# An antibody Fv against an archaeal RNA-binding protein

We begin with an antibody Fv whose loops sit against an RNA-binding protein from Methanomicrobiales, covering the start of the target chain and an arginine-rich loop beside it.

The target, possibly one domain of the protein: MKLLGTVVKTCGSRLLIVRCDAARLPRLYGDVFSRRLRPIGKVVDIFGNVASPYAAVFCRGDHSQSAGEKLYTKGDGKWQKSRN

The starting design: VH: EVQLVESGGGLVQPGGSLRLSCAASGFTFSSYVMNWVRQAPGKGLEWVGEIDTKPYSYTTHYAESVKGRFTISRDDSKNSLYLQMNSLKTEDTAVYYCARTEINEEGGEYKNLGLDPWGQGTTVTVSS VL: DIVMTQTPLSLSVTPGQPASISCKSSQSLWLDPDYTALNWVLQKPGQSPQRLIYEASKRASGVPDRFSGSGSGTDFTLKISRVEAEDVGVYYCMQLYGNYTFGQGTKLEIK

Backbone model:
């Protein structure tokens, strides 16, 4: 799993704002995983400037207490995707 | 040398309580997720729960069979992991192991490599 | 929780012969092309469990190369190319997604 970034803000119970690394931007609509390797939601927006990018993550459940947590995304393996 | 040593097992009546300890040495205990795993007599392994590190607010997770009855805690200054067991049932009779989660985070990659090492275990018997 | 199903549950092998153990998960464990959080764990008689294989196919430190792991998705296999007397014990597959779960175990015995 690749590091997506750290949650810096929660908006309501299901939207997370994640500070990303400019060198490792996520895919729009990519699956997002917790430290426990559970799918928690999807990237729904990527925003900010080149030096300070952010992702918005929409969650399947209540994550209002997730500030400070690291989130993860899977690697880019397009050829692997066709096997499932 | 990396070692985990469990203690505090014994005989307890149903409905009773017991506290297990796991003493860690040979590694930076505060940097690792720690686990309890149990094995009922003649049965397979069952994960009991985990506790994360200070940067993750010592977040805990539990197997459904023990949730609400068992509490995992840690004292990083004493290199110690604890399991508080309340409302014990005969089904909780088992050898209890502590185990370290090995995580590799190098190069912006995250991999959970599993449980290594395991302690020697401590026996809990819940019987009338 | 993800259910892990092992076959066979018991295996009796003549020394020097191969052995193979199957493990199936109730859900696909392959979420990342570079990584699968599946372990094989060995518990020798009277001993604590020890990690044998990690990432489905990588041997833990000190594990002989006669042990090999393979598989992806829902189907995983542990193979021992030439069983030795020291290999007796119970083998568990274990998944590390969310709440960790183990297979039922496969007891390996020498004929």
């Amino acid at each position: 799993m690749k590091l997506l970034g750290t949650v810096v803000k929660t908006c309501g119970s299901r939207l997370l704002i994640v500070r990303c690394d400019a060198a490792r931007l996520p895919r729009l609509y990519g699956d997002v995983f917790s430290r426990r390797l559970r799918p928690i939601g999807k990237v729904v927006d990527i925003f900010g400037n080149v030096a300070s990018p952010y992702a918005a993550v929409f969650c399947r459940g209540d994550h209002s207490q997730s500030a400070g947590e690291k989130l993860y995304t899977k690697g880019d393996g397009k050829w692997q995707k066709s096997r499932n | 040398e990396v070692q985990l040593v469990e203690s505090g097992g014994g005989l307890v009546q149903p409905g009773g309580s017991l506290r297990l300890s796991c003493a860690a040495s040979g590694f930076t205990f505060s940097s690792y997720v720690m686990n309890w795993v149990r094995q009922a007599p003649g049965k397979g392994l069952e994960w009991v729960g985990e506790i994360d590190t200070k940067p993750y607010s010592y977040t805990t997770h539990y197997a459904e069979s023990v949730k609400g009855r068992f509490t995992i805690s840690r004292d990083d200054s004493k290199n110690s992991l604890y399991l508080q067991m309340n409302s014990l049932k005969t089904e909780d009779t088992a050898v209890y192991y502590c185990a370290r989660t090995e995580i590799n985070e190098e190069g912006g990659e995250y991999k959970n490599l599993g449980l290594d090492p395991w302690g020697q275990g401590t026996t809990v018997t819940v019987s009338s | 929780d993800i259910v892990m199903t092992q076959t066979p549950l018991s295996l009796s092998v003549t020394p020097g012969q191969p052995a193979s153990i199957s493990c199936k998960s109730s859900q696909s464990l392959w979420l990342d092309p570079d990584y699968t959080a599946l372990n094989w764990v060995l518990q020798k008689p009277g001993q604590s469990p020890q990690r044998l294989i990690y990432e489905a196919s990588k041997r833990a430190s000190g594990v002989p190369d006669r042990f090999s792991g393979s598989g992806s998705g829902t189907d995983f296999t542990l193979k021992i190319s030439r069983v030795e007397a020291e290999d007796v014990g119970v083998y568990y597959c274990m998944q590390l997604y969310g709440n960790y779960t183990f297979g039922q175990g496969t007891k390996l015995e020498i004929k």

Numbering is sequential along each chain, and binder residues always carry VH or VL. Structures and outcomes alike are computed rather than measured, with each substitution's effect inferred from a predicted interface.

On the VH side, VH E50 forms a salt bridge with target R36, and VH D52 with target R35. VH Y110 lies among target M1, R35, L37 and Y72, while VH G108 pairs its backbone with that of target L3. On the VL side, VL L31 and VL D32 meet target M1, VL Y35 and VL Y97 rest against target L37, and VL G98 and VL N99 hydrogen-bond to target R36 and R38, respectively.

We compare each candidate with the parent sequence, meaning the best design so far.

## VH D52Q, VH G108E and VL D32L

Our first candidate changes D to Q at VH position 52, G to E at VH position 108, and D to L at VL position 32. The old residues engage target R35, the backbone of L3 and the backbone of M1, respectively. Where these substitutions are made, predicted affinity falls steeply.

No reliable binding geometry emerges. Losing a salt bridge or crowding a backbone pairing could be responsible, but we cannot separate the effects.

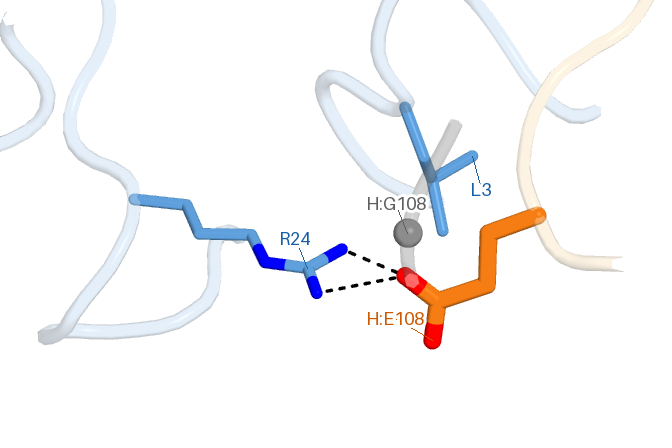
VH G108E near target L3 and R24, with the old side chain gray, the new one orange and target residues blue. The close-ups each come from a single predicted structure, whose polar contacts are dashed; only those that persist from model to model count as bonds in the text.

## VH Y56R, VH Y110R and VL G98R

Next we change Y to R at VH positions 56 and 110, and G to R at VL position 98. Both tyrosines lean on target R35, VH Y110 also meets target M1, L37 and Y72, and the glycine pairs with the backbone of target R36. If these substitutions go ahead, the parent sequence is expected to be the better binder.

The candidate's placement is uncertain. Added positive charge plausibly suits an arginine-rich surface poorly.

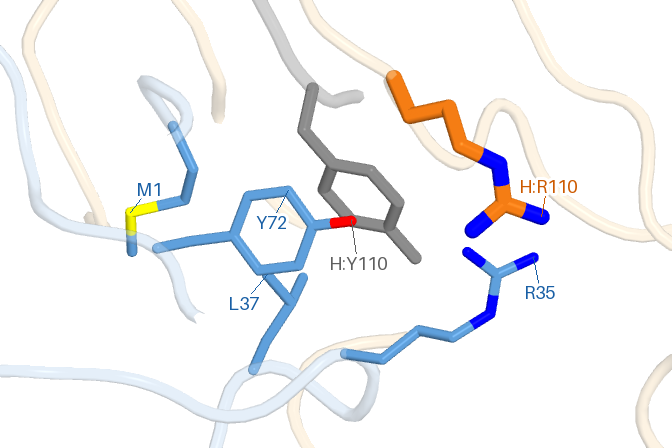
VH Y110R laid onto the parent's pose, with target M1, R35, L37 and Y72.

## VL W30T

Now take W to T at VL position 30, where the tryptophan rests against target Q80. Here we have a candidate that roughly matches the parent sequence in predicted binding, so we keep the parent.

The threonine finds no lasting partner. VL L31 shifts from target M1 to K74, VL G98 moves its backbone bond from target R36 to L37, and VL D34 gains a salt bridge with target K2. The large ring seems dispensable, perhaps because its neighbours adjust.

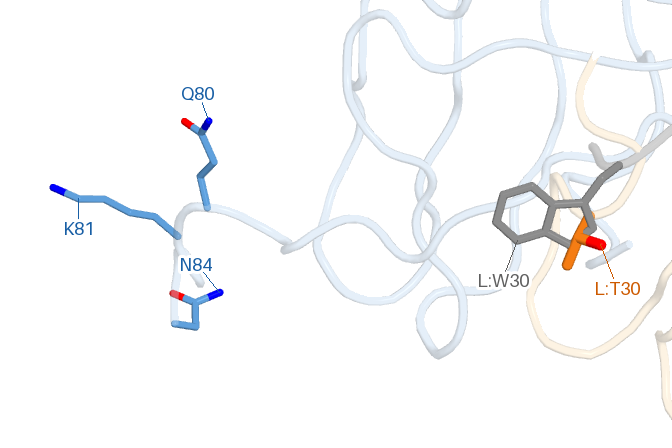
VL W30T with target Q80, K81 and N84.

## VL L31M

Next door, we change L to M at VL position 31, which lies against target M1. According to the prediction, this makes the binder about as good at holding the target, and the parent stays.

The methionine only grazes target K74, and VL Y35 loses contact with target L37. Exchanging these similar hydrophobic side chains appears tolerated.

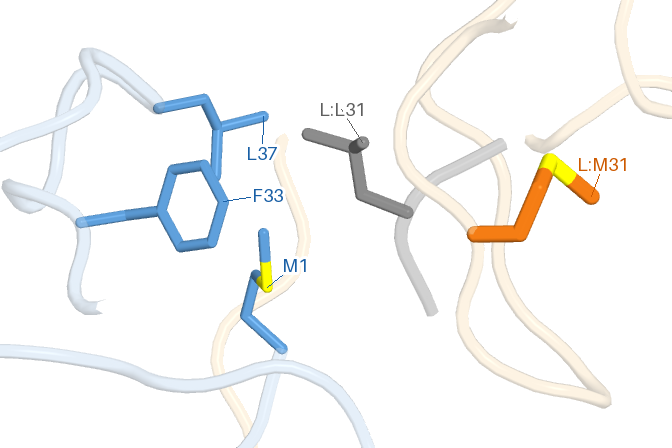
VL L31M with target M1, F33 and L37.

## VL G98K

Consider G to K at VL position 98, whose backbone bonds to that of target R36. With this substitution, modelled affinity drops sharply.

We get no trustworthy arrangement of the complex. Glycine may permit a close approach or a backbone shape that lysine cannot, and the nearby target arginines may add repulsion.

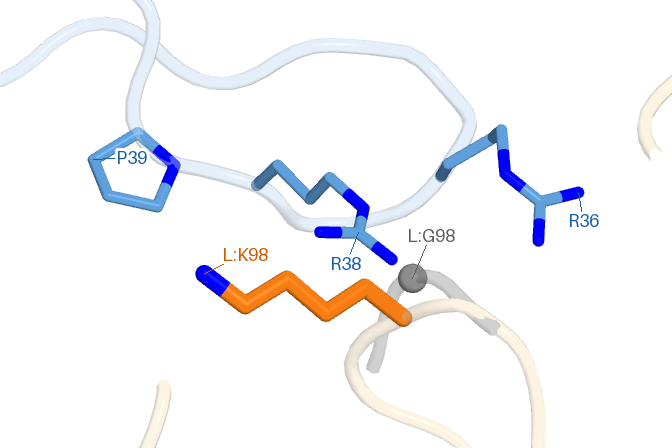
VL G98K laid onto the parent's pose, with target R36, R38 and P39.

## VH E50R

We turn to E to R at VH position 50, the salt-bridge partner of target R36. If we make this substitution, the parent sequence is predicted to be by far the better binder.

The Fv cannot be placed with confidence. The likely reason is that an attractive pair of charges becomes a repulsive one.

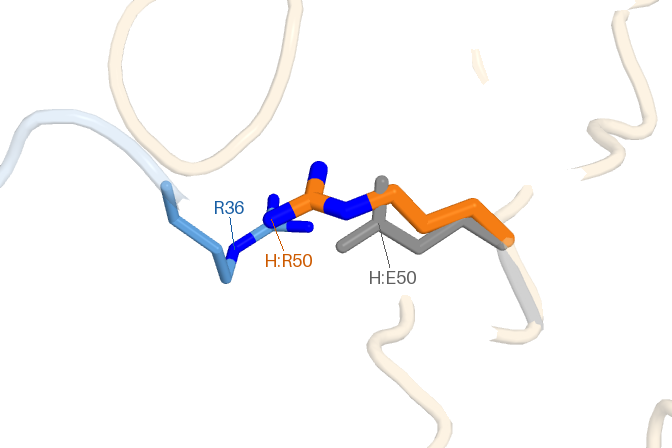
VH E50R laid onto the parent's pose, with target R36.

## VL G98Q

This candidate changes G to Q at VL position 98, again at the backbone bond with target R36. What we have is a binder that underperforms the parent sequence in the prediction.

Its contacts remain unresolved. Glutamine is neutral, so positive charge is unlikely to be the whole difficulty at this position.

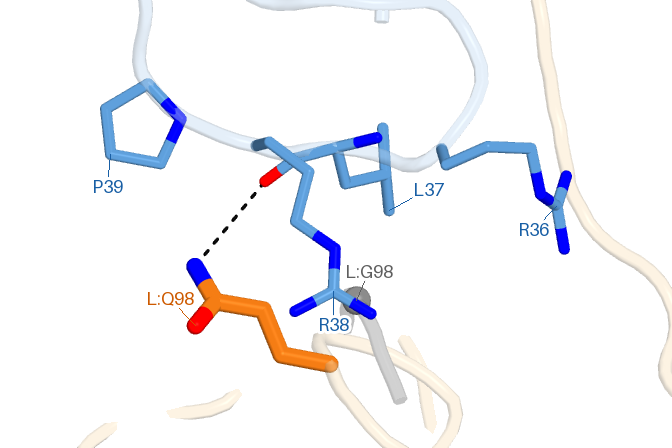
VL G98Q with target R36, L37, R38 and P39.

## VH D52E, VL L31M and VL D32S

Here we combine D to E at VH position 52, L to M at VL position 31, and D to S at VL position 32. The VH aspartate pairs with target R35, and both VL residues meet target M1. By the prediction, the binder is essentially no better or worse at holding the target, so the parent stays.

VH E52 keeps the salt bridge. VL M31 touches target M1 and bonds backbone to backbone with target G75, while VL S32 merely brushes both. VH T53, VL Y97 and VL Y100 pick up target R35, F33 and R36, respectively. Notice that new contacts need not mean tighter predicted binding.

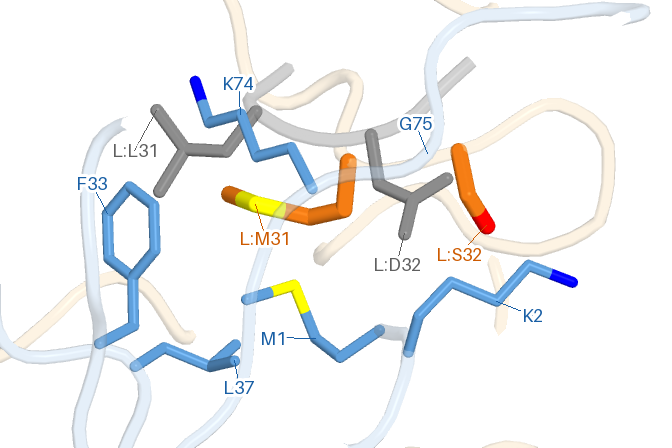
VL L31M and VL D32S with target M1, K2, F33, L37, K74 and G75.

## VL G98H

Now we try G to H at VL position 98, the backbone partner of target R36. Where histidine goes in, computed affinity declines.

No dependable pose results. With lysine, glutamine and histidine each tested alone, the simplest inference is that this spot needs glycine's small size or flexibility.

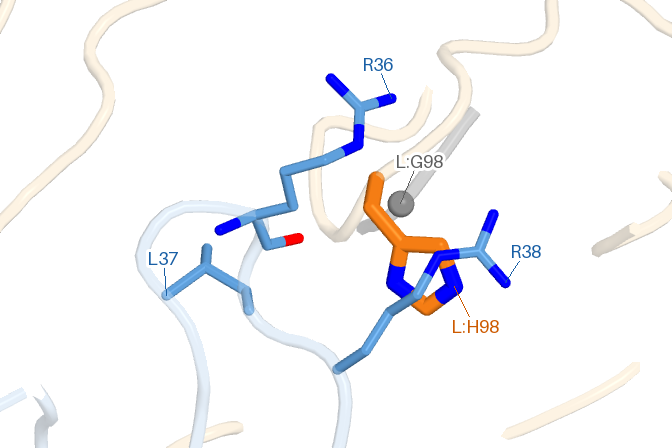
VL G98H laid onto the parent's pose, with target R36, L37 and R38.

## VH I103L, VH Y110F and VL G98L

We change I to L at VH position 103, Y to F at VH position 110, and G to L at VL position 98. The isoleucine skims target R35, the tyrosine bonds to the backbones of target M1 and R35, and the glycine to that of target R36. If these go ahead, we expect the parent sequence to bind better.

The geometry is unclear. Replacing the glycine could be enough to explain this, so we cannot tell what the tyrosine's hydroxyl is worth.

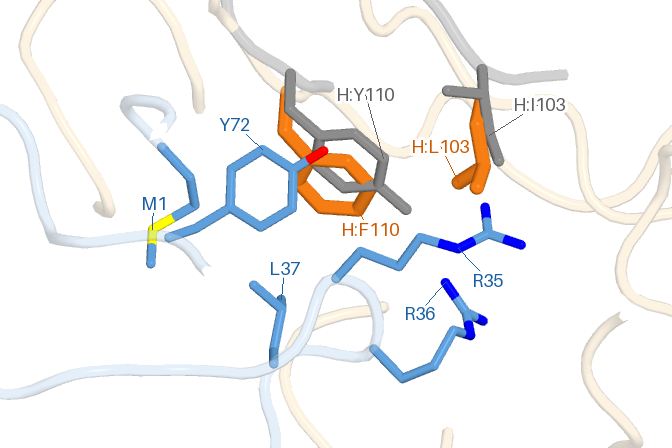
VH Y110F and VH I103L with target M1, R35, R36, L37 and Y72.

## VH E50D, VH D52Q and VL D32Q

Next come E to D at VH position 50, and D to Q at both VH position 52 and VL position 32. These acids engage target R36, R35 and the M1 backbone, respectively. This candidate trails the parent sequence in modelled binding.

There is no firm structure to read. A shorter acid may reach target R36 poorly, and glutamine cannot form a salt bridge, but no single cause is isolated.

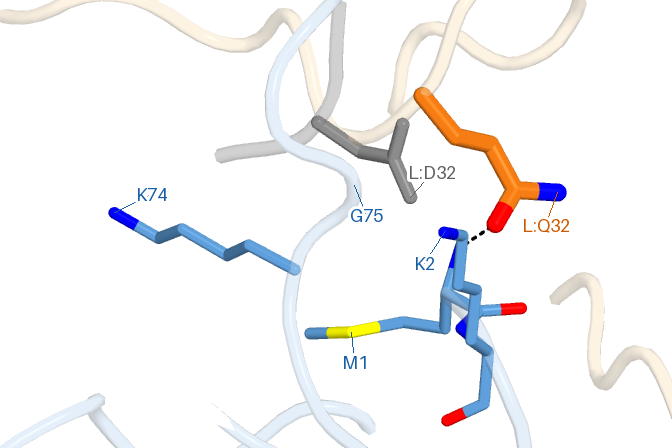
VL D32Q with target M1, K2, K74 and G75.

## VL N99M

Take N to M at VL position 99, where the asparagine hydrogen-bonds to target R38. According to the prediction, this makes the binder better at holding the target, and the candidate becomes the parent sequence.

The methionine makes only glancing contact with target R36. Elsewhere, VH E105 gains a salt bridge with target K70, and VL L31 leaves target M1. The local contacts do not explain the gain, though the Fv may be settling differently.

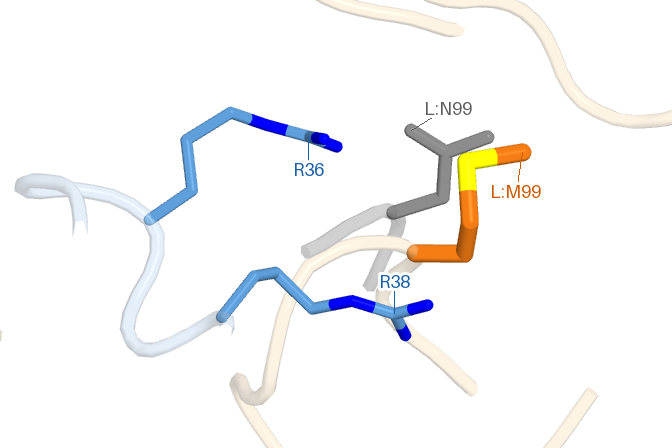
VL N99M with target R36 and R38.

## VH D52E, VH N112K and VL L31M

On that parent we change D to E at VH position 52, N to K at VH position 112, and L to M at VL position 31. The aspartate pairs with target R35, the asparagine brushes target L37, and the leucine now lacks a stable partner. Where these substitutions are made, predicted affinity climbs, and all three carry forward.

VH E52 retains the salt bridge, VH K112 lies along target R36 and L37, and VL M31 spans target M1 and L37. VH Y110 also gains packing against target M1. Fuller coverage of this hydrophobic patch may help, but the credit belongs to the set.

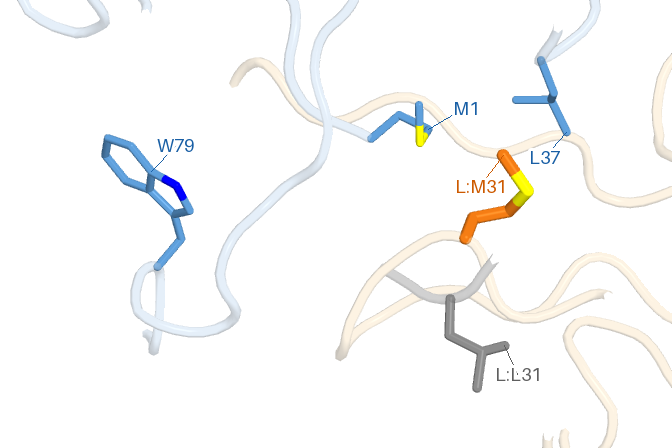
VL L31M with target M1, L37 and W79.

## VL Y97I

Now we change Y to I at VL position 97, whose ring rests on target L37. If this goes ahead, the parent sequence is predicted to be outperformed, so we adopt the candidate.

Isoleucine keeps that contact. VH E109 now meets target W79, and VL D32 presses against target M1 and K74. VL G98 loses a hydrogen bond to target R36, although their backbones stay paired. A smaller hydrophobic side chain may let the surrounding loops seat more closely.

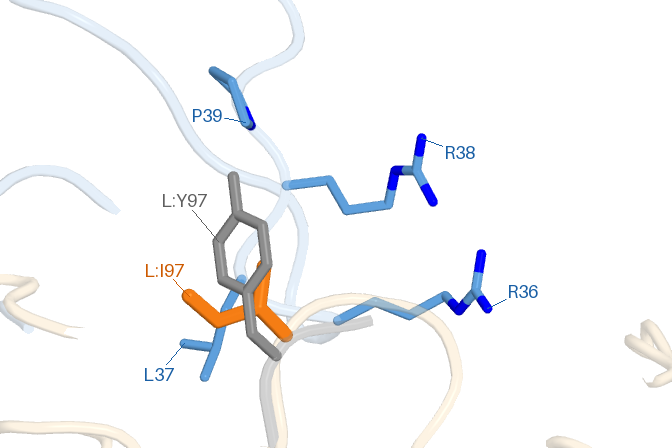
VL Y97I with target R36, L37, R38 and P39.

## VH E52Y

Consider E to Y at VH position 52, which forms the salt bridge with target R35. Here is a candidate that falls far short of the parent sequence in predicted binding.

No convincing complex forms. Aspartate and glutamate both make this bridge, and both glutamine-containing candidates fare worse, so charge probably matters, with tyrosine's bulk a possible further cost.

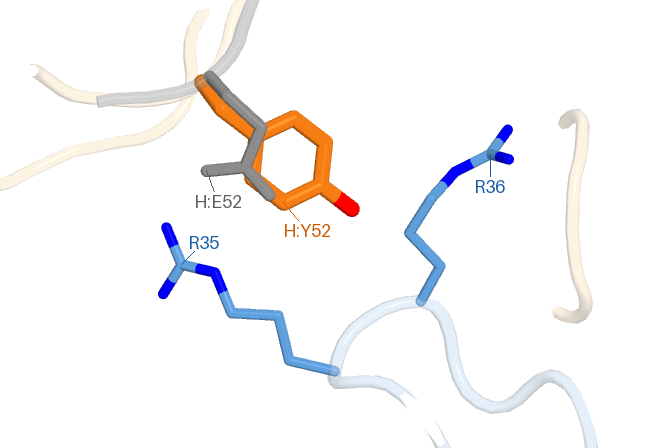
VH E52Y laid onto the parent's pose, with target R35 and R36.

## VL Y35F

We change Y to F at VL position 35, which sits against target M1 and L37. According to the prediction, this makes the binder much worse at holding the target.

The new pose is uncertain, and the old contacts do not explain the loss, since phenylalanine keeps the ring. The hydroxyl might help support the shape of the binder's loops.

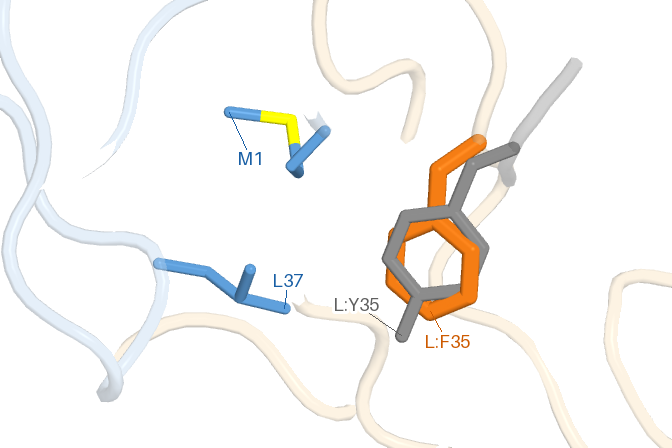
VL Y35F laid onto the parent's pose, with target M1 and L37.

## What this target wants from a binder

The best design overall carries VH D52E, VH N112K, VL L31M, VL Y97I and VL N99M. It is predicted to bind far better than the start, with a confidently modelled interface.

Its sequence: VH: EVQLVESGGGLVQPGGSLRLSCAASGFTFSSYVMNWVRQAPGKGLEWVGEIETKPYSYTTHYAESVKGRFTISRDDSKNSLYLQMNSLKTEDTAVYYCARTEINEEGGEYKKLGLDPWGQGTTVTVSS VL: DIVMTQTPLSLSVTPGQPASISCKSSQSLWMDPDYTALNWVLQKPGQSPQRLIYEASKRASGVPDRFSGSGSGTDFTLKISRVEAEDVGVYYCMQLIGMYTFGQGTKLEIK

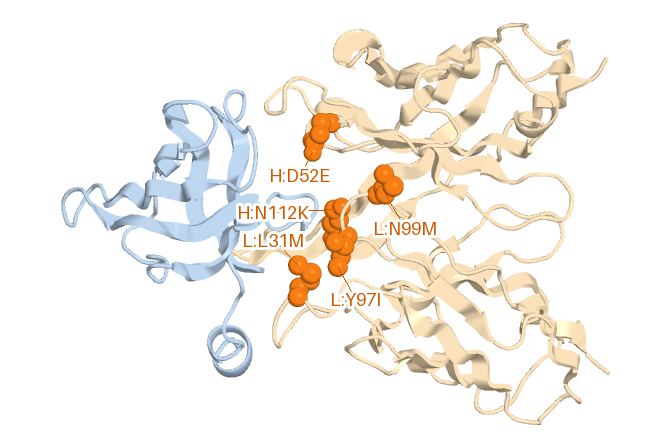
The whole final complex, with the target pale blue, the binder pale orange and side chains that differ from the start as orange spheres.

The predictions favor acids facing the target's arginines: glutamate at VH position 50 for target R36, and glutamate or aspartate at VH position 52 for target R35. Around target M1 and L37 they favor close packing, with tyrosine at VL position 35 and isoleucine at VL position 97. VH Y110, VH K112 and VL M31 complete that cover, though no candidate shows a benefit from any of them alone. They also favor glycine at VL position 98, and less certainly at VH position 108, where backbone meets backbone. Methionine is preferred to asparagine at VL position 99, while VL position 30 tolerates a much smaller residue.

The predictions argue against reversing or removing the VH acids' charges, adding side chains where the backbones pair, and dropping the hydroxyl of VL Y35.